# Design review: a minibinder against an MTH1187 family thiamine-binding protein

The target is the MTH1187 family thiamine-binding protein from uncultured Bacteroides sp.

Target sequence: MSVIMEFAIFPIDKGEHVSQYVKKVVEMIDTLPCKSQLTPMGTIVECDTMDECLAVISKANAILEQDAERVYCTATFDNKPGKKDQMEHKIKAVRGE

Starting binder sequence: MREFRSFEEVLEYMLRQDPAFERRRPELERIAEADDGPEEAIEILQAMLPYMLYALEVLRRAS

The two are predicted to dock like this:
């Protein structure tokens, strides 16, 4: 019942203004009931289901599409049904610890 | 805003900010090897940089 997603999403065409858009996405994620952790390479999110992770990506993309001509997104998933509190383990794996 | 002339220049700059970024090298090298790849990879990395710097600042304040 745990899906860990590491994803990064940002506009390509905003130059120095990228950070204000990333902030909007991070703030949206902070309103969700899932656990999340911002990292320099993206955001790690723990959801109960794959569909919830995909919804996070969809919401983030919708925020950026309002003003961006081009959005870049990458995502990786680690689905461990029946496991809980996998966030700290995933963060260590992402950082190569 | 810093501007970069090559994929390698941007990548080296980002690795100096956070060595863990090395994990992204294989994917970015695959993008750079495609037909229009080096220009595309530079654009992606240049857009990633503000993300990285924002995240580092947030994490620094939290420590």
């Amino acid at each position: 019942m745990s899906v860990i997603m590491e994803f990064a999403i940002f506009p390509i065409d905003k130059g120095e203004h990228v950070s204000q858009y990333v902030k909007k996405v991070v703030e949206m994620i902070d309103t969700l009931p899932c656990k999340s952790q911002l990292t320099p390479m993206g955001t790690i999110v723990e959801c109960d289901t794959m569909d919830e992770c995909l919804a996070v990506i969809s919401k983030a993309n919708a925020i950026l599409e309002q003003d961006a001509e081009r959005v870049y997104c990458t995502a990786t998933f680690d689905n461990k049904p029946g496991k809980k509190d996998q966030m700290e383990h995933k963060i260590k794996a992402v950082r190569g610890e | 805003m810093r501007e970069f002339r090559s994929f390698e220049e941007v990548l080296e700059y980002m690795l100096r900010q956070d060595p863990a970024f090395e994990r992204r090298r294989p994917e970015l090298e695959r993008i750079a090897e495609a037909d229009d790849g080096p220009e595309e990879a530079i654009e992606i990395l240049q857009a990633m940089l503000p993300y990285m710097l924002y995240a580092l600042e947030v994490l620094r304040r939290a420590s």

Every structure and binding effect here is a computed estimate, presumably sensible but never measured.

## 1. M48R and P50L

Both swaps fall in the binder's third helix, where M48 rests on target F10 and P50 on target V18. The mutant is predicted to bind far more tightly and becomes the parent sequence.

R48 keeps F10, lies against target M41 and hydrogen-bonds to its backbone, while L50 covers target E16 as well as V18. The salt bridge to target E6 passes from binder R23 to R24. Arginine's polar tip and the removal of a helix-straining proline could both help, but their shares cannot be separated.

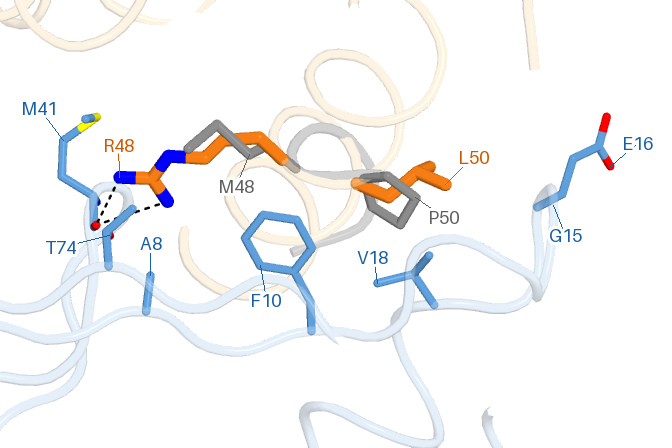
M48R and P50L near target F10, E16, V18 and M41, with old side chains gray, new ones orange and target residues blue. The close-ups each come from a single predicted structure, whose polar contacts are dashed; the text goes by what most predictions agree on, which may be fewer bonds.

## 2. M1L and A47D

Binder M1, at the N-terminus, touches target E16, and A47 in helix 3 sits against target F10 and I12. This pair comes out far behind in the prediction.

No reliable placement on the target emerges, so the new contacts are unknown. A plausible cause is the cost of burying aspartate's charge against nonpolar side chains, though M1L may contribute.

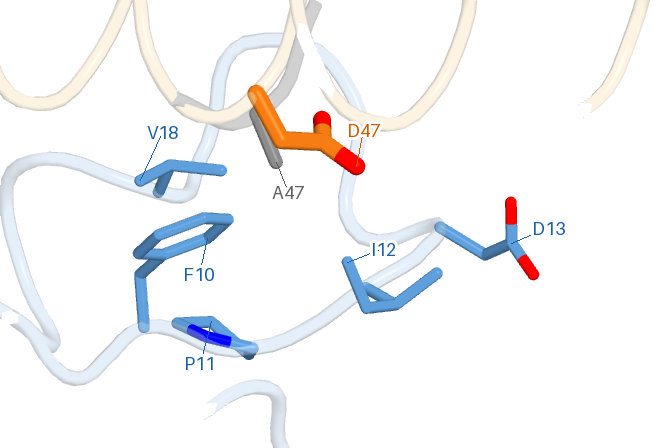
A47D beside target F10, P11 and I12.

## 3. V58R

Near the end of helix 3, binder V58 leans on target L38. With arginine there, the design is a poorer predicted binder.

R58 still touches L38 and forms a salt bridge with target D30, so the contacts do not explain the decline. An exposed ion pair may not repay the cost of ordering a long side chain.

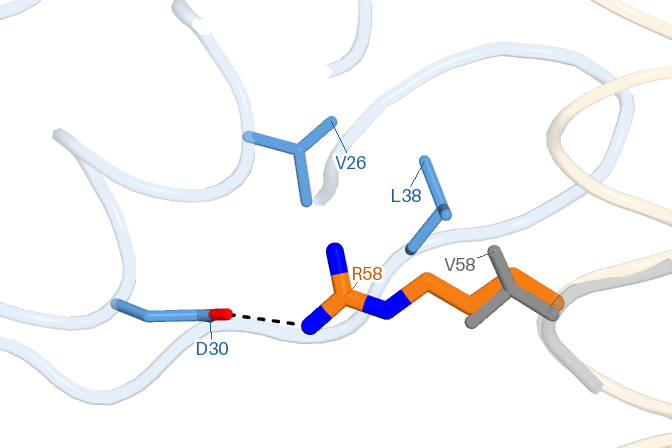
V58R with target V26, D30 and L38.

## 4. E27D and L50E

Binder E27, in helix 2, lies near the like-charged target E6, while L50 contacts target E16 and V18. Predicted binding is essentially unchanged, and the parent sequence stays.

D27 makes no lasting contact, and E50 retains V18. Position 50 may not need leucine specifically, although reduced repulsion at 27 could be masking a loss.

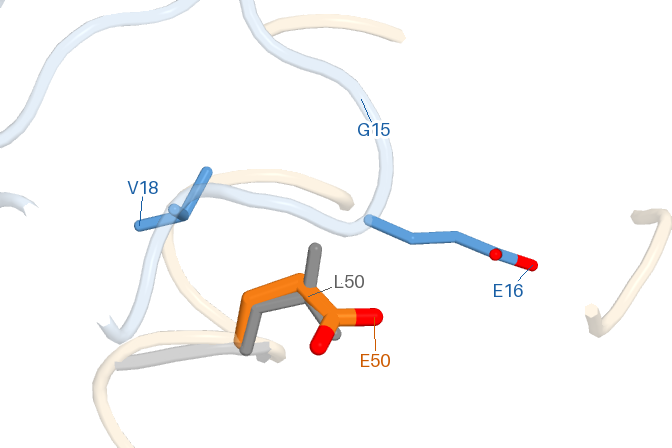
L50E next to target G15, E16 and V18.

## 5. A55L

The binder's small A55, in helix 3, touches only target L38. The modelled interface improves, and A55L is carried forward.

L55 extends across target L38, P40 and G42, and binder L59 picks up target L38 and T39. Binder Y51 loses its contact with L38 and its hydrogen bonding to target T43. Fuller coverage of this nonpolar patch apparently outweighs those losses.

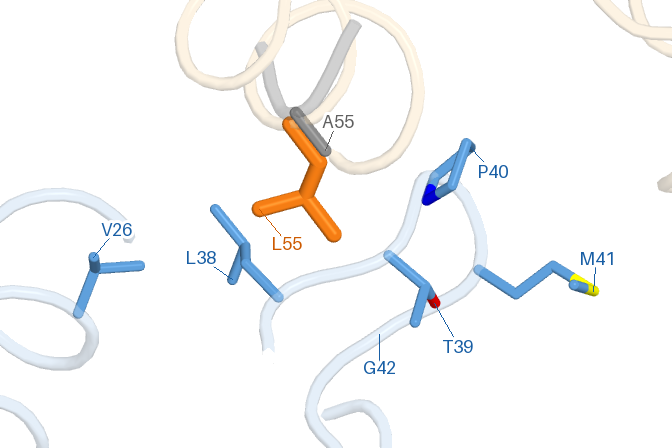
A55L among target L38, P40 and G42.

## 6. D35Q and Y51F

Binder D35 occupies a loop with no consistent target contact, whereas Y51 in helix 3 nestles among target A8, F10, V22 and G42. The mutant is predicted to bind more weakly than the parent sequence.

F51 keeps the same neighbors and Q35 adds a hydrogen bond to target R70, leaving no obvious cause in the contacts. The tyrosine hydroxyl may matter, but either swap could be responsible.

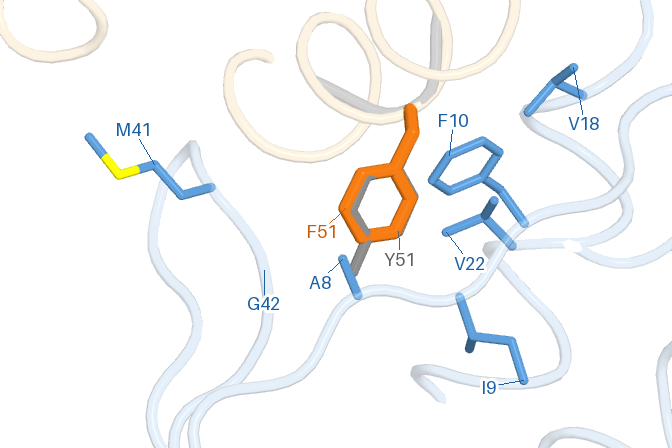
Y51F surrounded by target A8, F10, V22 and G42.

## 7. R48W and Y54F

In helix 3, binder R48 lies on target F10 and bonds to the M41 backbone, while Y54 covers target S19, V22 and K23. Together these swaps make a poorer predicted binder.

W48 spreads over target A8, F10, Y72 and T74 but lacks the backbone hydrogen bond. F54 keeps tyrosine's contacts. Extra aromatic surface may be no substitute for arginine's bond, though the missing hydroxyl at 54 could also count.

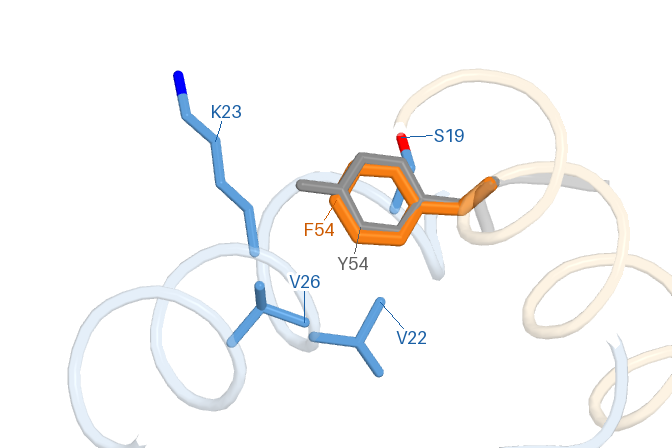
Y54F against target S19, V22 and K23.

## 8. R24I

From helix 2, binder R24 forms a salt bridge with target E6 and lies along target M41. The modelled interface deteriorates with isoleucine in its place.

I24 preserves the M41 contact but cannot pair with E6. Because this swap stands alone, it is good evidence for arginine here, most likely through its charge.

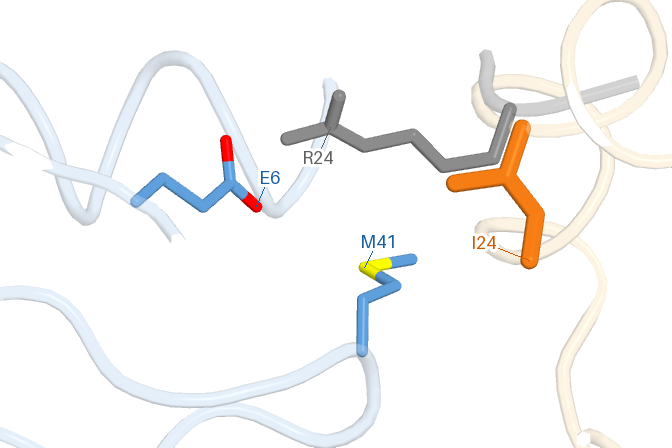
R24I with target E6 and M41.

## 9. R24L, Y54H, L55M and L59M

Binder R24 pairs with target E6, and Y54 meets target S19, V22 and K23. Further along helix 3, L55 and L59 share the target surface around L38 and P40. The prediction puts this mutant far behind.

L24 keeps target M41 but loses the salt bridge, while H54, M55 and M59 retain their predecessors' partners. The lost charge pair echoes R24I. The steeper fall might reflect a smaller ring at 54 or the flexibility of the methionines.

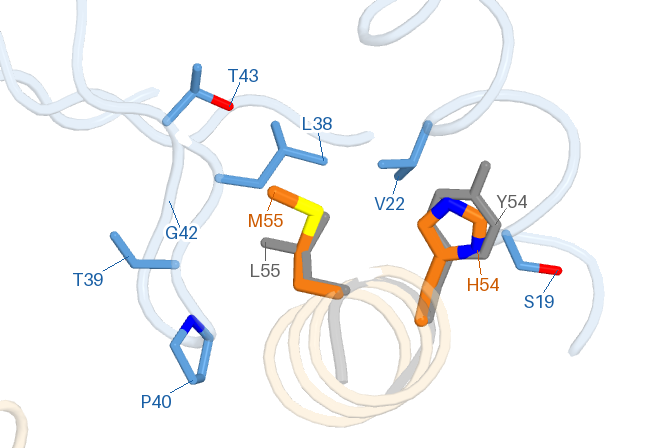
L55M and Y54H near target S19, V22, L38, P40 and G42.

## 10. D18E, E40A, Y54K and L59E

Binder D18, in a loop, only grazes target P40. In helix 3, E40 pairs with target R70, Y54 covers target S19, V22 and K23, and L59 lies over target L38, T39 and P40. Much weaker binding is predicted for the combination.

A40 gives up R70 and K54 loses K23. E59 trades its packing for a salt bridge to target R95, and E18 settles against P40. The gains seem too small to offset the losses, though no single swap can be blamed.

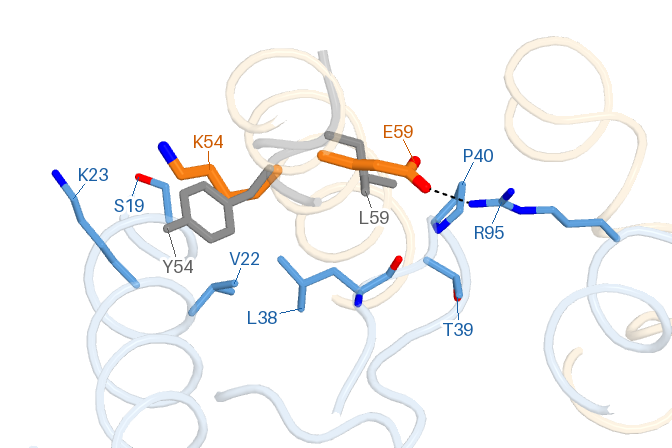
Y54K and L59E with target S19, V22, K23, L38, P40 and R95.

## 11. D35A and E40D

The binder's loop residue D35 has no regular partner on the target, and E40, early in helix 3, forms a salt bridge with target R70. This mutant comes out ahead in the prediction, so both swaps enter the parent sequence.

D40 keeps the bridge and A35 stays off the interface, so the contacts leave the gain unexplained. A shorter acid might hold R70 with less loss of freedom, or removing the charge at 35 might ease repulsion within the binder.

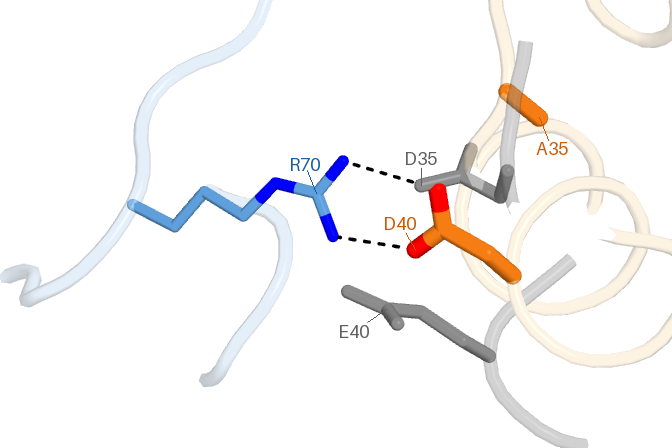
E40D and D35A with target R70.

## 12. F21Y, D40G, Y51F and V58E

Binder F21, in helix 2, rests on target P40 and M41. Along helix 3, D40 pairs with target R70, Y51 sits among target A8, F10, V22 and G42, and V58 touches target L38. The result is a far poorer predicted binder.

Its position on the target is too uncertain to assign contacts. Glycine cannot form the R70 bridge and may loosen the helix, and glutamate would put charge beside L38. Either aromatic swap could add to the damage.

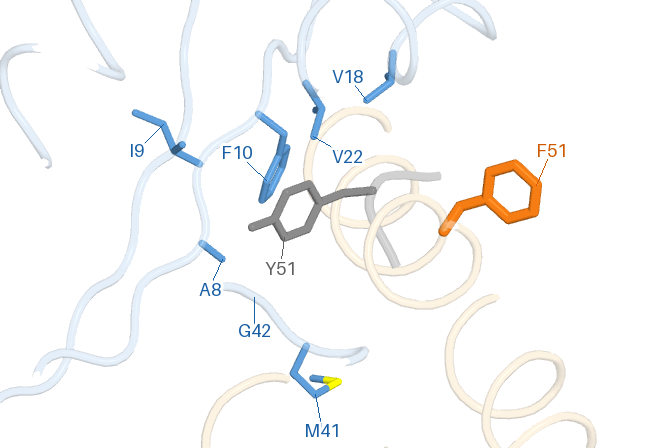
Y51F, laid onto the parent sequence's pose, near target A8, F10, V22 and G42.

## 13. F21V and R48E

Binder F21 and R48 approach target M41 from different helices. F21 also touches target P40, while R48 bonds to the M41 backbone and rests on target F10. The modelled interface deteriorates.

V21 merely brushes M41, and E48 keeps F10 without the hydrogen bond. Valine is probably too short, and glutamate cannot donate a hydrogen bond as arginine does. The R48W mutant lost the same bond, though neither mutant isolates position 48.

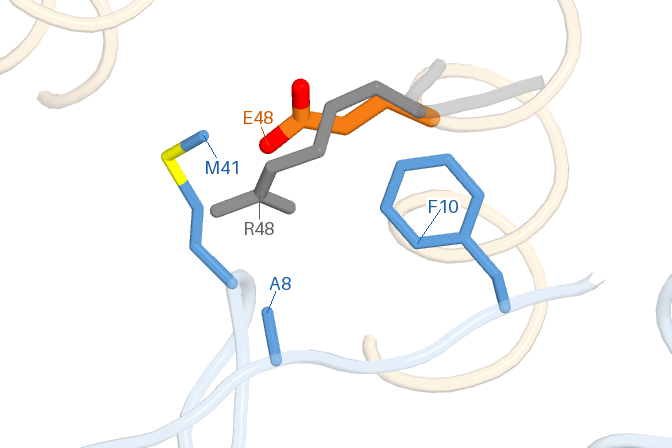
R48E beside target A8, F10 and M41.

## 14. R24M and Y51L

Binder R24 supplies the salt bridge to target E6, and Y51 fills the space between target A8, F10, V22 and G42. With both replaced, the design is predicted to bind far more weakly.

M24 touches only target M41, L51 no longer reaches G42, and binder V58 slips off target L38. The drop exceeds that of R24I, suggesting that the large ring at 51 matters alongside the charge at 24.

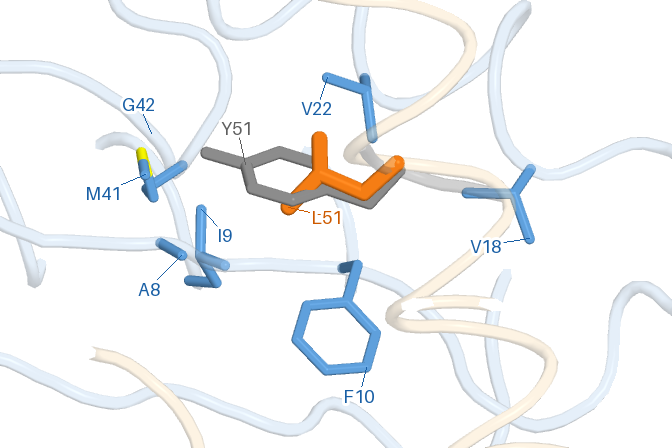
Y51L among target A8, F10, V22 and G42.

## 15. L15V, A20S, F21M and L59I

Binder L15 in helix 1 and A20 in helix 2 make no sustained target contact. F21 lies on target P40 and M41, and L59 on target L38, T39 and P40. The mutant is a better predicted binder and takes over as the parent sequence.

M21 keeps both partners, I59 keeps L38 and T39, and V15 and S20 remain off the interface. Binder E27 and R48 gain packing against M41, while binder L55 leaves P40. A flexible methionine may let its neighbors close around M41, but the credit belongs to the whole set.

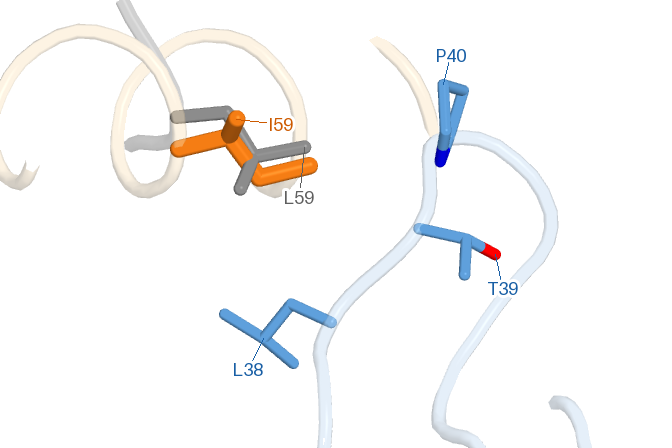
L59I with target L38, T39 and P40.

## 16. I59E

Near the binder's C-terminus, I59 contacts target L38 and T39. Glutamate comes out behind in the prediction and is not kept.

E59 only skims target P40 and R95, and binder L28 loses target M41, although binder R23 gains a hydrogen bond to the backbone of target V94. As with the mutant carrying L59E, lost nonpolar packing is a likely cost.

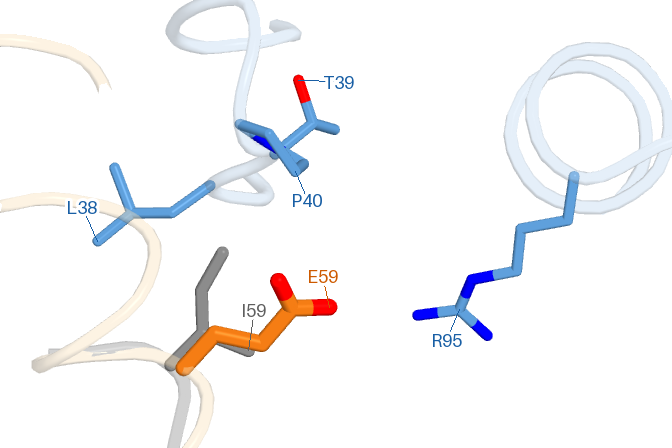
I59E near target L38, T39, P40 and R95.

## What this target wants from a binder

The best design is mutant 15, which carries L15V, A20S, F21M, D35A, E40D, M48R, P50L, A55L and L59I. Its interface is confidently modelled, and it is predicted to bind far more tightly than the starting design.

Final binder sequence: MREFRSFEEVLEYMVRQDPSMERRRPELERIAEAADGPEDAIEILQARLLYMLYLLEVIRRAS

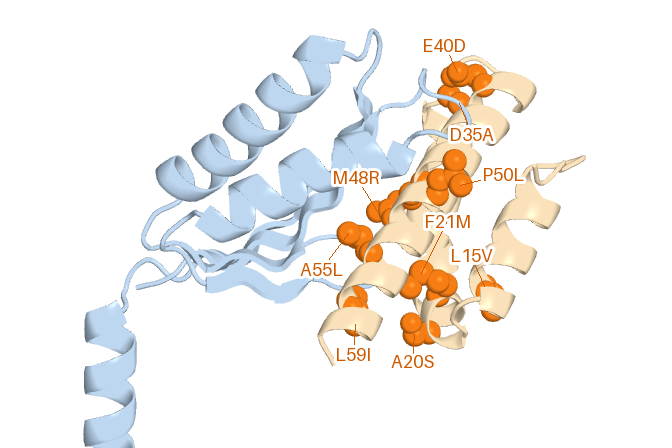
The final complex, with the target pale blue, the binder pale orange and side chains that differ from the start as orange spheres.

The predictions favor a largely nonpolar face on binder helix 3. It places a small A47 against target F10, Y51 among target A8, F10, V22 and G42, and Y54 over target S19, V22 and K23. In the final model, Y51 also hydrogen-bonds to the backbone of target I9. Around target L38, the preferred binder residues are leucine at 55, valine at 58 and isoleucine or leucine at 59. Position 21 appears to need a sizeable nonpolar side chain to reach target P40 and M41, while position 50 seems to accept leucine or glutamate.

The favored polar anchors are binder R24 to target E6, binder R48 to the target M41 backbone, and an acid at binder 40 to target R70. Single swaps support the choices at 24, 55, 58 and 59, and the rest are inferred from combinations.

The predictions argue against removing those anchors, replacing either tyrosine, or adding charge at 58, 59 and probably 47. New salt bridges at the rim, to target D30 or R95, appear only in poorer predicted binders.